# Substitutions in a minibinder against a Sphingomonas response regulator

The target was a response regulator transcription factor from Sphingomonas.

Target sequence: MARIIYVEDDPLVGEVVQSILTEAGHLVGVIAHGTLAFDTIAFKKPDLVILDRGLPGMTGVEILEAIRRLPGLYLTPILMLSAKGSEEAIAEAMESGANDYLVKPFEPEELVRRVGQVLRANNWKREEKATAAAEVVETAEAPETPAAPPSSVEHGGGDLTPELAQLVSLFRQ

Starting binder sequence: SSSMSLKLAKRIIRIVLRHLKEEGKYNPRAKRQYKKLKRIVKGIKSDEGMEKAARIALKPILKRR

The two are predicted to dock like this:
Amino acid sequence: MARIIYVEDDPLVGEVVQSILTEAGHLVGVIAHGTLAFDTIAFKKPDLVILDRGLPGMTGVEILEAIRRLPGLYLTPILMLSAKGSEEAIAEAMESGANDYLVKPFEPEELVRRVGQVLRANNWKREEKATAAAEVVETAEAPETPAAPPSSVEHGGGDLTPELAQLVSLFRQ
Amino acid sequence: SSSMSLKLAKRIIRIVLRHLKEEGKYNPRAKRQYKKLKRIVKGIKSDEGMEKAARIALKPILKRR
Repeated sequence: MARIIYVEDDPLVGEVVQSILTEAGHLVGVIAHGTLAFDTIAFKKPDLVILDRGLPGMTGVEILEAIRRLPGLYLTPILMLSAKGSEEAIAEAMESGANDYLVKPFEPEELVRRVGQVLRANNWKREEKATAAAEVVETAEAPETPAAPPSSVEHGGGDLTPELAQLVSLFRQ
Repeated sequence: SSSMSLKLAKRIIRIVLRHLKEEGKYNPRAKRQYKKLKRIVKGIKSDEGMEKAARIALKPILKRR
């Protein structure tokens, strides 16, 4: 279960996507305005943000870029949803820091699967960082200020089934 | 593992019908879509038929932007 904010200005699309993800066991809030969405994301600190690219006012890419500049939020997992499936549109979003990009229309199962993949990838990065920090503490007998940088694990493919179970536990903290 | 639960399919159809009915007050295309979907759903007798109807209704909705 994850706390998800979905930014979508079409109330029909918003309610349908919310229903799909709620049926999958997530807590989903839908916000129709980019400025309110950004403020809410900063306050609530969700586990995942899903952004429609074609928002009026502050666009999905603009929200993405703003999140990536904030010290408390820059690691927030972000899935882009868009009718624009060109290589250029996808590349722009990924270069701005999106974790994944899903082109409309999609089957409900694909949305659920992609959300799970983004969440598992984020949990795997957090566990890897925690393990590295624990190893540094275990091997360092002298006191030191831990400055172990958070590692950006760029892509961790492979078998994530045990990490899925840990993902559920992590979200219940 | 055909994926969409009957509960979700029915909820999606209910949501779509509600929005098309409201939009249909001002948009003749939405009114025609509402009447057509309502008629199709009324004739469905199986869980599989309901799932298919939900998937068919979803495609144009997700493409609205």

All structures and outcomes here were predicted by computation, and none was tested in an experiment.

## Helix 1 of the binder

The first variant made L8F and I12Y in the starting design, which served as the parent. Binder Leu8 had packed against target Ser19, Ile20 and Glu23, while Ile12 only grazed Ile20. For this variant, binding was expected to be much weaker than the parent's. Phe8 kept only Glu23, and Tyr12 took over Ser19 and Ile20. Aromatic rings may have been too bulky between these helices, though either could have been responsible.

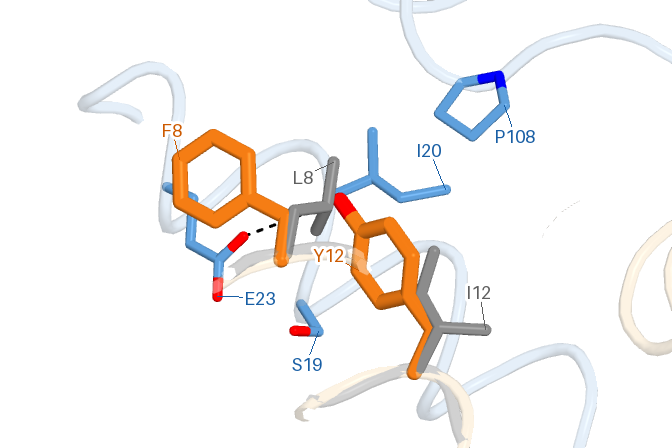
L8F and I12Y near target Ser19, Ile20 and Glu23, with the old binder overlaid on the new pose, old side chains gray, new ones orange and target residues blue. In every panel, a dashed line is a polar contact in that particular model; the description keeps to bonds found in a majority of the models.

## Helix 3 and the target loop around Phe106

L62Q and K63R changed the end of helix 3, where binder Leu62 lay against target Pro105 and Phe106, and Lys63 against Pro105. In the modelling, the pair appeared neutral for binding. Gln62 kept leucine's partners, reached Lys104 and hydrogen-bonded to the Phe106 backbone, while Arg63 stayed on Pro105. Burying an amide costs it its bonds to water, which may have offset the new bond.

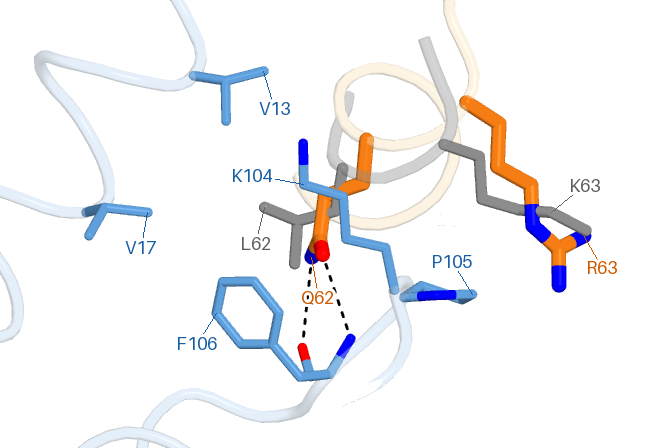
L62Q and K63R beside target Lys104, Pro105 and Phe106.

L62Q was then paired with R65T, replacing the binder's terminal arginine, which had formed a salt bridge with target Asp9. Introduced together, they gave a predicted affinity that was essentially conserved. Gln62 made the same hydrogen bond, and Thr65 found no stable partner. A salt bridge at a flexible chain end was probably worth little.

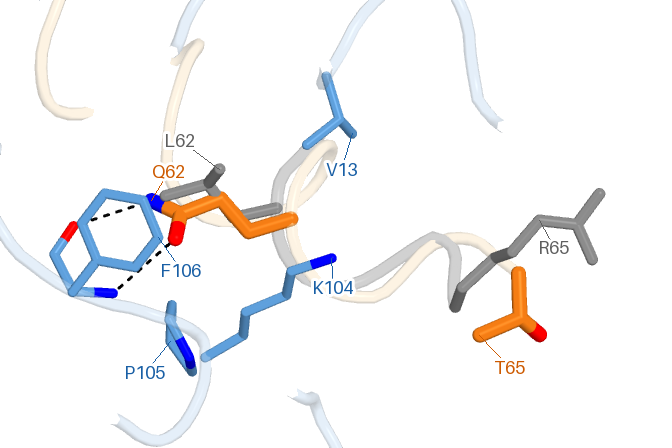
L62Q and R65T, with the old binder overlaid on the new pose and target Val13, Lys104, Pro105 and Phe106 drawn.

Another variant combined L62Q with L58F. Binder Leu58 had rested on target Val16 and Pro108. The computed strength of binding grew, and this variant became the parent. Phe58 kept those contacts and extended to Val17, Ile20 and Phe106, while Gln62 again bonded to the Phe106 backbone. Since L62Q had brought no gain in its earlier pairings, the likeliest explanation was that the ring filled a hydrophobic hollow more completely, perhaps with help from Gln62.

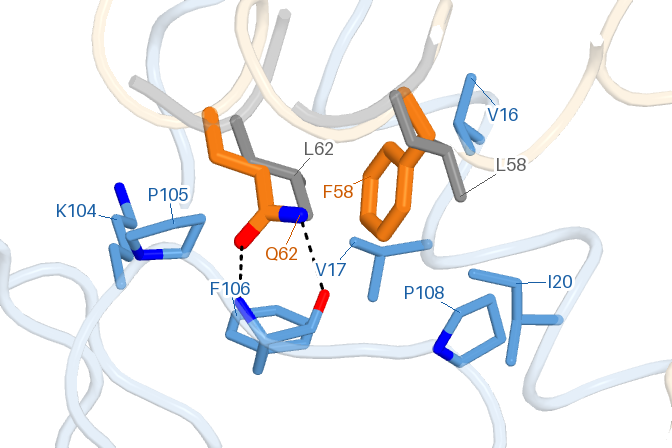
L58F and L62Q among target Val16, Val17, Ile20, Phe106 and Pro108, with the old binder overlaid on the new pose.

S3K and Q62L came next. Binder Ser3 barely reached target Glu109, and Gln62 held its hydrogen bond to Phe106. Put simply, the pair was predicted to make the binder stick less tightly. Lys3 remained marginal, while Leu62 packed on Lys104, Pro105 and Phe106 without the bond, and Phe58 lost target Val17. Glutamine may have suited the Phe58 arrangement better than leucine did, although S3K could also have contributed.

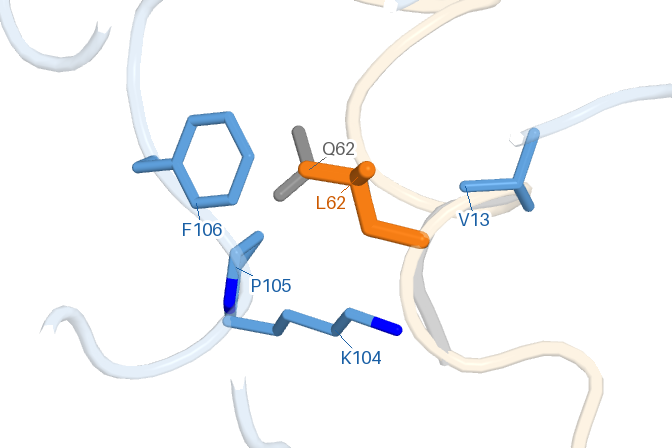
Q62L beside target Lys104, Pro105 and Phe106.

## The chain ends and the hydrophobic center

S5Y and R64N altered opposite ends of the binder. Ser5 only brushed target Glu23, whereas Arg64 formed a salt bridge with Asp10 and packed on Leu12. Binding was expected to fall far below the parent's. Neither Tyr5 nor Asn64 held a steady contact. Asparagine lacks arginine's charge and reach, so the loss at position 64 was a plausible cause, though the bulky tyrosine could not be excluded.

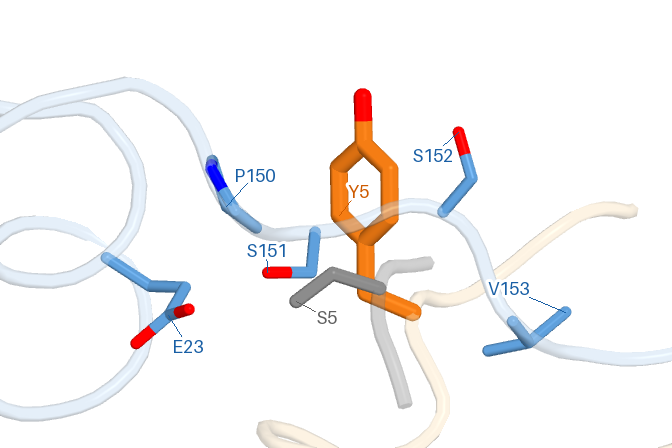
S5Y with target Glu23 and the stretch from Pro150 to Val153.

Q33S and F58V shortened two binder side chains. Gln33, in helix 2, had packed on target Leu170, and Phe58 had spanned the hollow from Val16 to Phe106. According to the modelling, the pair appeared to compromise binding severely. Ser33 scarcely touched Leu170, Val58 retained only Val16 and Pro108, and the binder shifted on the target. Underfilling the hollow would fit the earlier gain with Phe58, but Q33S may have added to the loss.

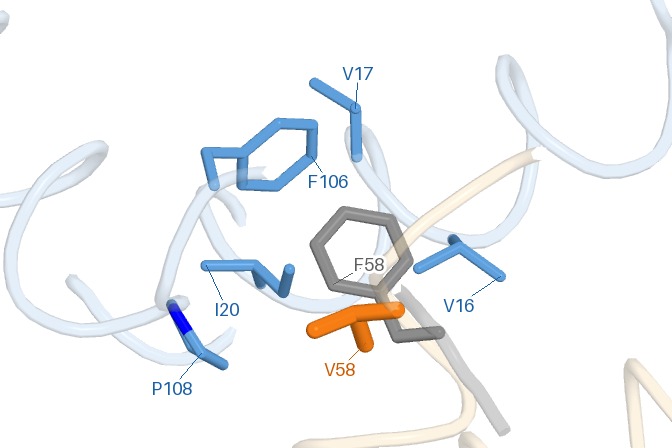
F58V facing target Val16, Val17, Ile20, Phe106 and Pro108.

I12R and I15M returned to helix 1, where binder Ile12 packed on target Val16, and Ile15 on Glu15 and Val16. These substitutions gave a predicted affinity that was greatly reduced. The variant could not be placed with confidence, so its contacts were unknown. A charge against a nonpolar surface was one likely problem, and both this result and the Tyr12 variant were consistent with position 12 preferring a compact hydrophobic residue.

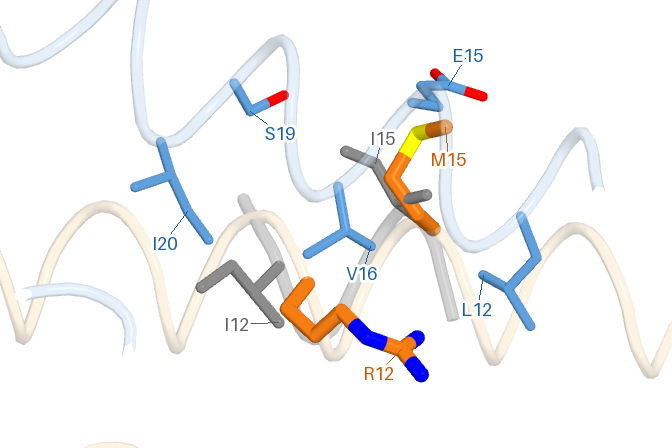
I12R and I15M laid onto the parent's pose, near target Leu12, Glu15, Val16, Ser19 and Ile20.

## Around the target's Leu12 and C-terminal segment

P60W and Q62I replaced binder Pro60, which touched target Phe171, and Gln62, which bonded to the Phe106 backbone. The computed strength of binding persisted. Trp60 packed on Phe171 and hydrogen-bonded to its backbone. Ile62 kept the loop packing and bonded to Lys104 through its own backbone. Glutamine was therefore not indispensable, perhaps because these new bonds compensated for it.

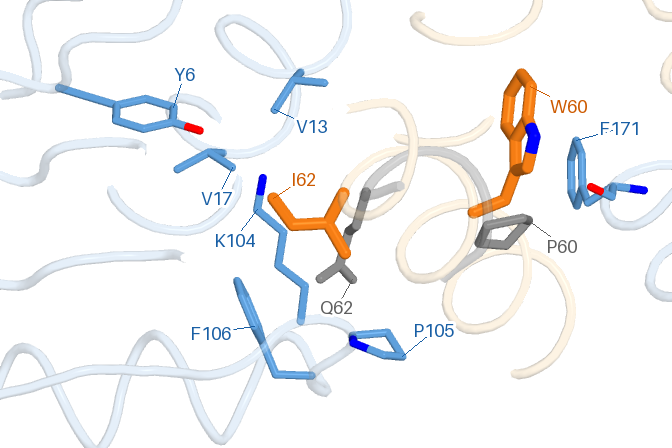
P60W and Q62I with target Lys104, Pro105, Phe106 and Phe171.

R39I and A53L changed binder Arg39, which had no stable target contact, and Ala53, which grazed target Leu164. In short, the binder was predicted to stick about as tightly as before. Ile39 also lacked a partner, and Leu53 just reached Leu167. Both probably lay too far out for added hydrophobicity to bury much surface.

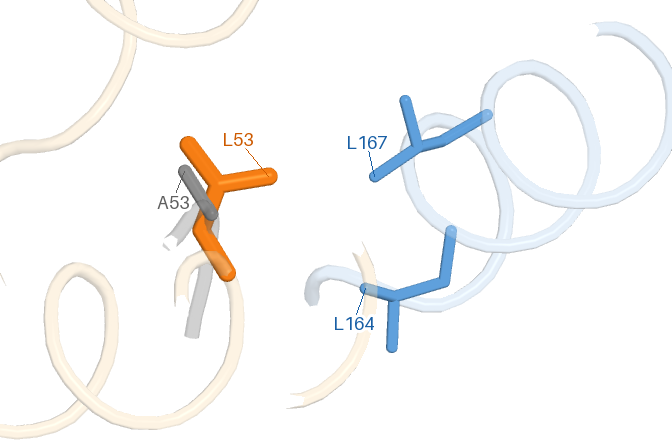
A53L near target Leu164 and Leu167.

A53L was also tried with V16I, at the binder valine that packed on target Leu12. For this variant, binding was expected to be stronger than the parent's, and it became the new parent. Ile16 only lightly touched target Leu12 and Val16, Leu53 grazed Leu164, and Phe58 lost Val17 and Pro108, so the contacts did not explain the gain. The earlier neutral result with A53L pointed toward V16I or the combination, possibly through better packing within the binder.

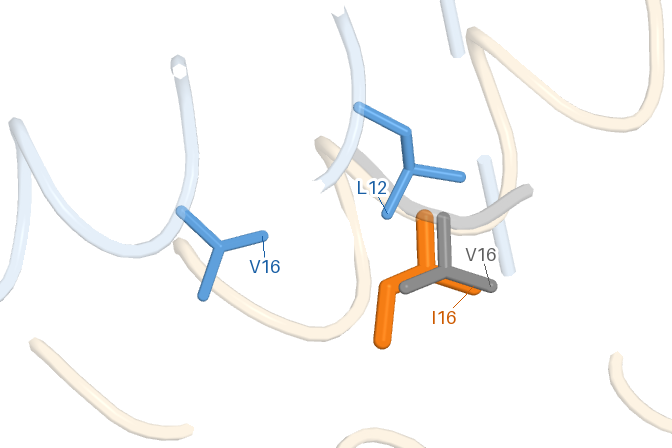
Binder V16I near target Leu12 and Val16.

Q33M and I44T replaced binder Gln33, which lay on target Leu170 and Phe171, and Ile44, which lay on Leu160. In the modelling, they appeared to leave binding about where it was. Met33 preserved its packing, while Thr44 lost contact. Methionine could presumably cover the same surface as glutamine, and the Leu160 contact seemed dispensable.

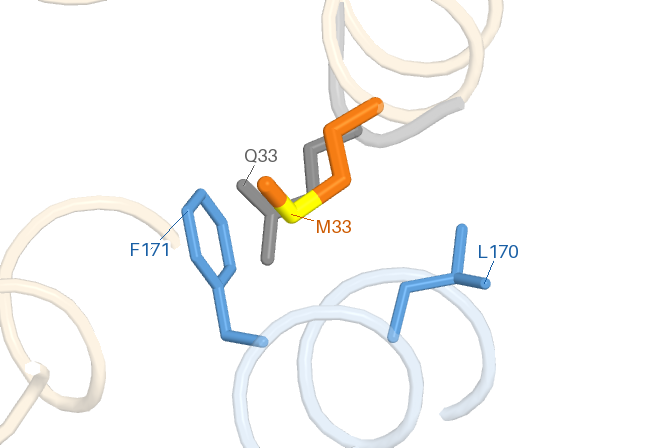
Q33M against target Leu170 and Phe171.

## Charged and peripheral positions

S5G and R55K changed binder Ser5, barely in contact with target Glu23, and Arg55, which formed salt bridges with Glu107 and Glu109. The resulting predicted affinity was about the same as the parent's. Gly5 made no steady contact, and Lys55 paired only with Glu109. Keeping a positive charge beside this acidic patch may have been enough.

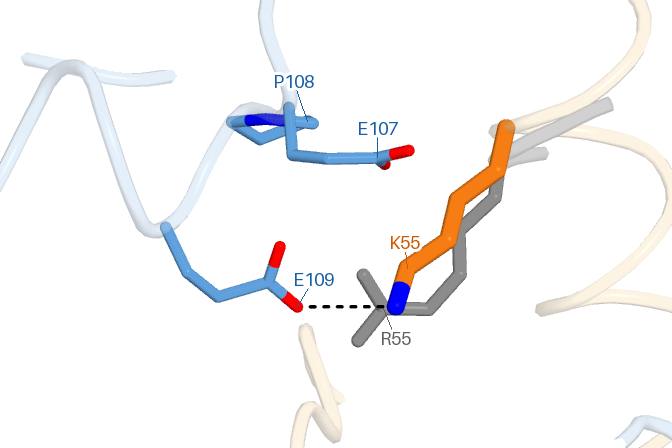
R55K near target Glu107, Pro108 and Glu109.

R32N and Q33I altered neighbors in the binder's helix 2. Arg32 had grazed target Leu170, and Gln33 had packed on Leu170 and Phe171. The computed strength of binding held steady. Asn32 lost its slight contact, while Ile33 retained both partners. As with methionine, some bulk at position 33 seemed to suffice, whether polar or not.

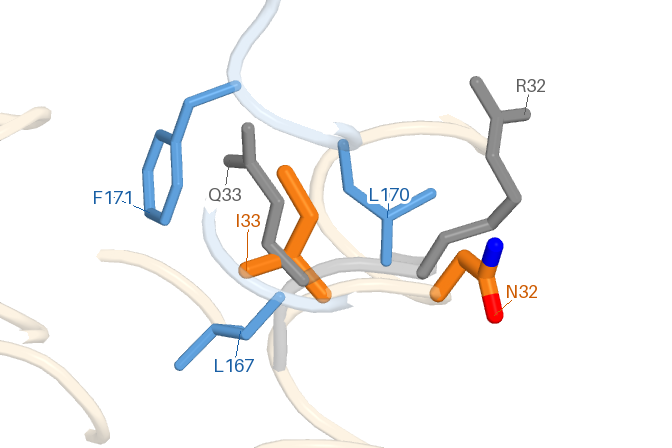
R32N and Q33I near target Leu167, Leu170 and Phe171.

R55D and Q62K removed the binder arginine paired with target Glu107 and Glu109 and the glutamine bonded to Phe106. Put simply, the binder was predicted to stick far less tightly. No reliable pose emerged. Asp55 would have faced like charges, and Lys62 would have brought a positive charge near target Lys104 and its nonpolar neighbors. Either could have disrupted the interface.

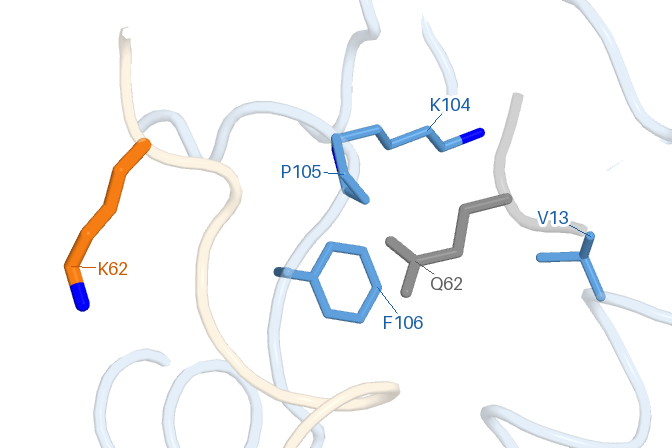
Q62K laid onto the parent's pose, beside target Lys104, Pro105 and Phe106.

L37M and P60K changed binder Leu37, which skimmed target Leu167, and Pro60, which packed on Phe171. Binding was expected to be on par with the parent's. Neither new side chain made a lasting contact, although Phe58 regained target Val17 and Pro108. With proline, tryptophan and lysine all tolerated, position 60 appeared to demand little.

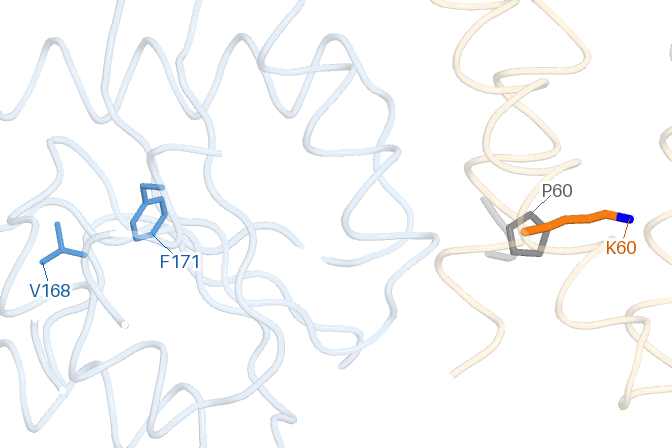
P60K near target Val168 and Phe171.

L37G and R64Q replaced that same binder leucine and Arg64, which held target Asp10 and Leu12. In the modelling, the pair appeared to weaken binding. Gly37 had no steady contact, Gln64 barely reached Asp10, and the pose shifted. This echoed the Asn64 variant and suggested that the arginine mattered, though glycine may also have destabilized helix 2.

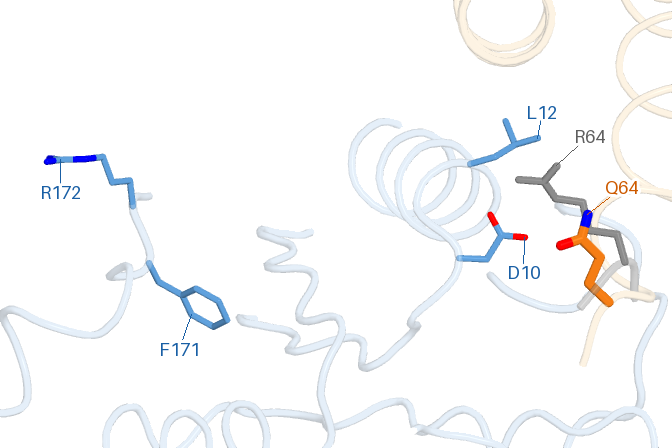
R64Q with target Asp10, Leu12, Phe171 and Arg172.

## The resulting interface

The best design carried V16I, A53L, L58F and L62Q. It was predicted to bind far better than the starting design, with a confidently modelled interface.

Final binder sequence: SSSMSLKLAKRIIRIILRHLKEEGKYNPRAKRQYKKLKRIVKGIKSDEGMEKLARIAFKPIQKRR

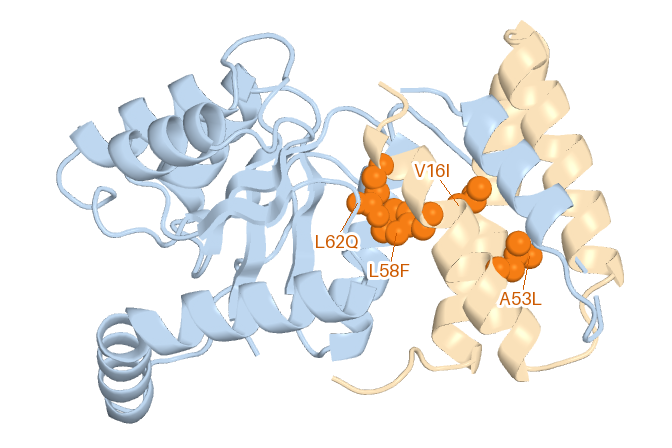
The whole final complex, with the target pale blue, the binder pale orange and side chains that differ from the start as orange spheres.

The predictions favored a well-filled hydrophobic center, with binder Phe58 against target Val16, Ile20 and Phe106, flanked by the aliphatic Leu8, Ile12 and Ile15. They also favored binder Ile16 together with Leu53, for reasons the contacts left unclear. At position 62, glutamine could both pack on the target loop and bond to its backbone, although isoleucine was tolerated alongside Trp60.

Around that center, the predictions favored positive charges facing the target's acidic residues: arginine or lysine at binder position 55 near Glu107 and Glu109, and arginine at 64 near Asp10. Position 33 accepted glutamine, methionine or isoleucine against target Leu170 and Phe171, while positions 32, 39, 44, 60 and 65 tolerated the changes tried.

Because substitutions came in pairs, the features to avoid were inferred rather than isolated. The predictions disfavored variants with aromatic rings at binder positions 8 and 12, arginine at 12, a small residue at 58, aspartate at 55 together with lysine at 62, or a neutral amide at 64.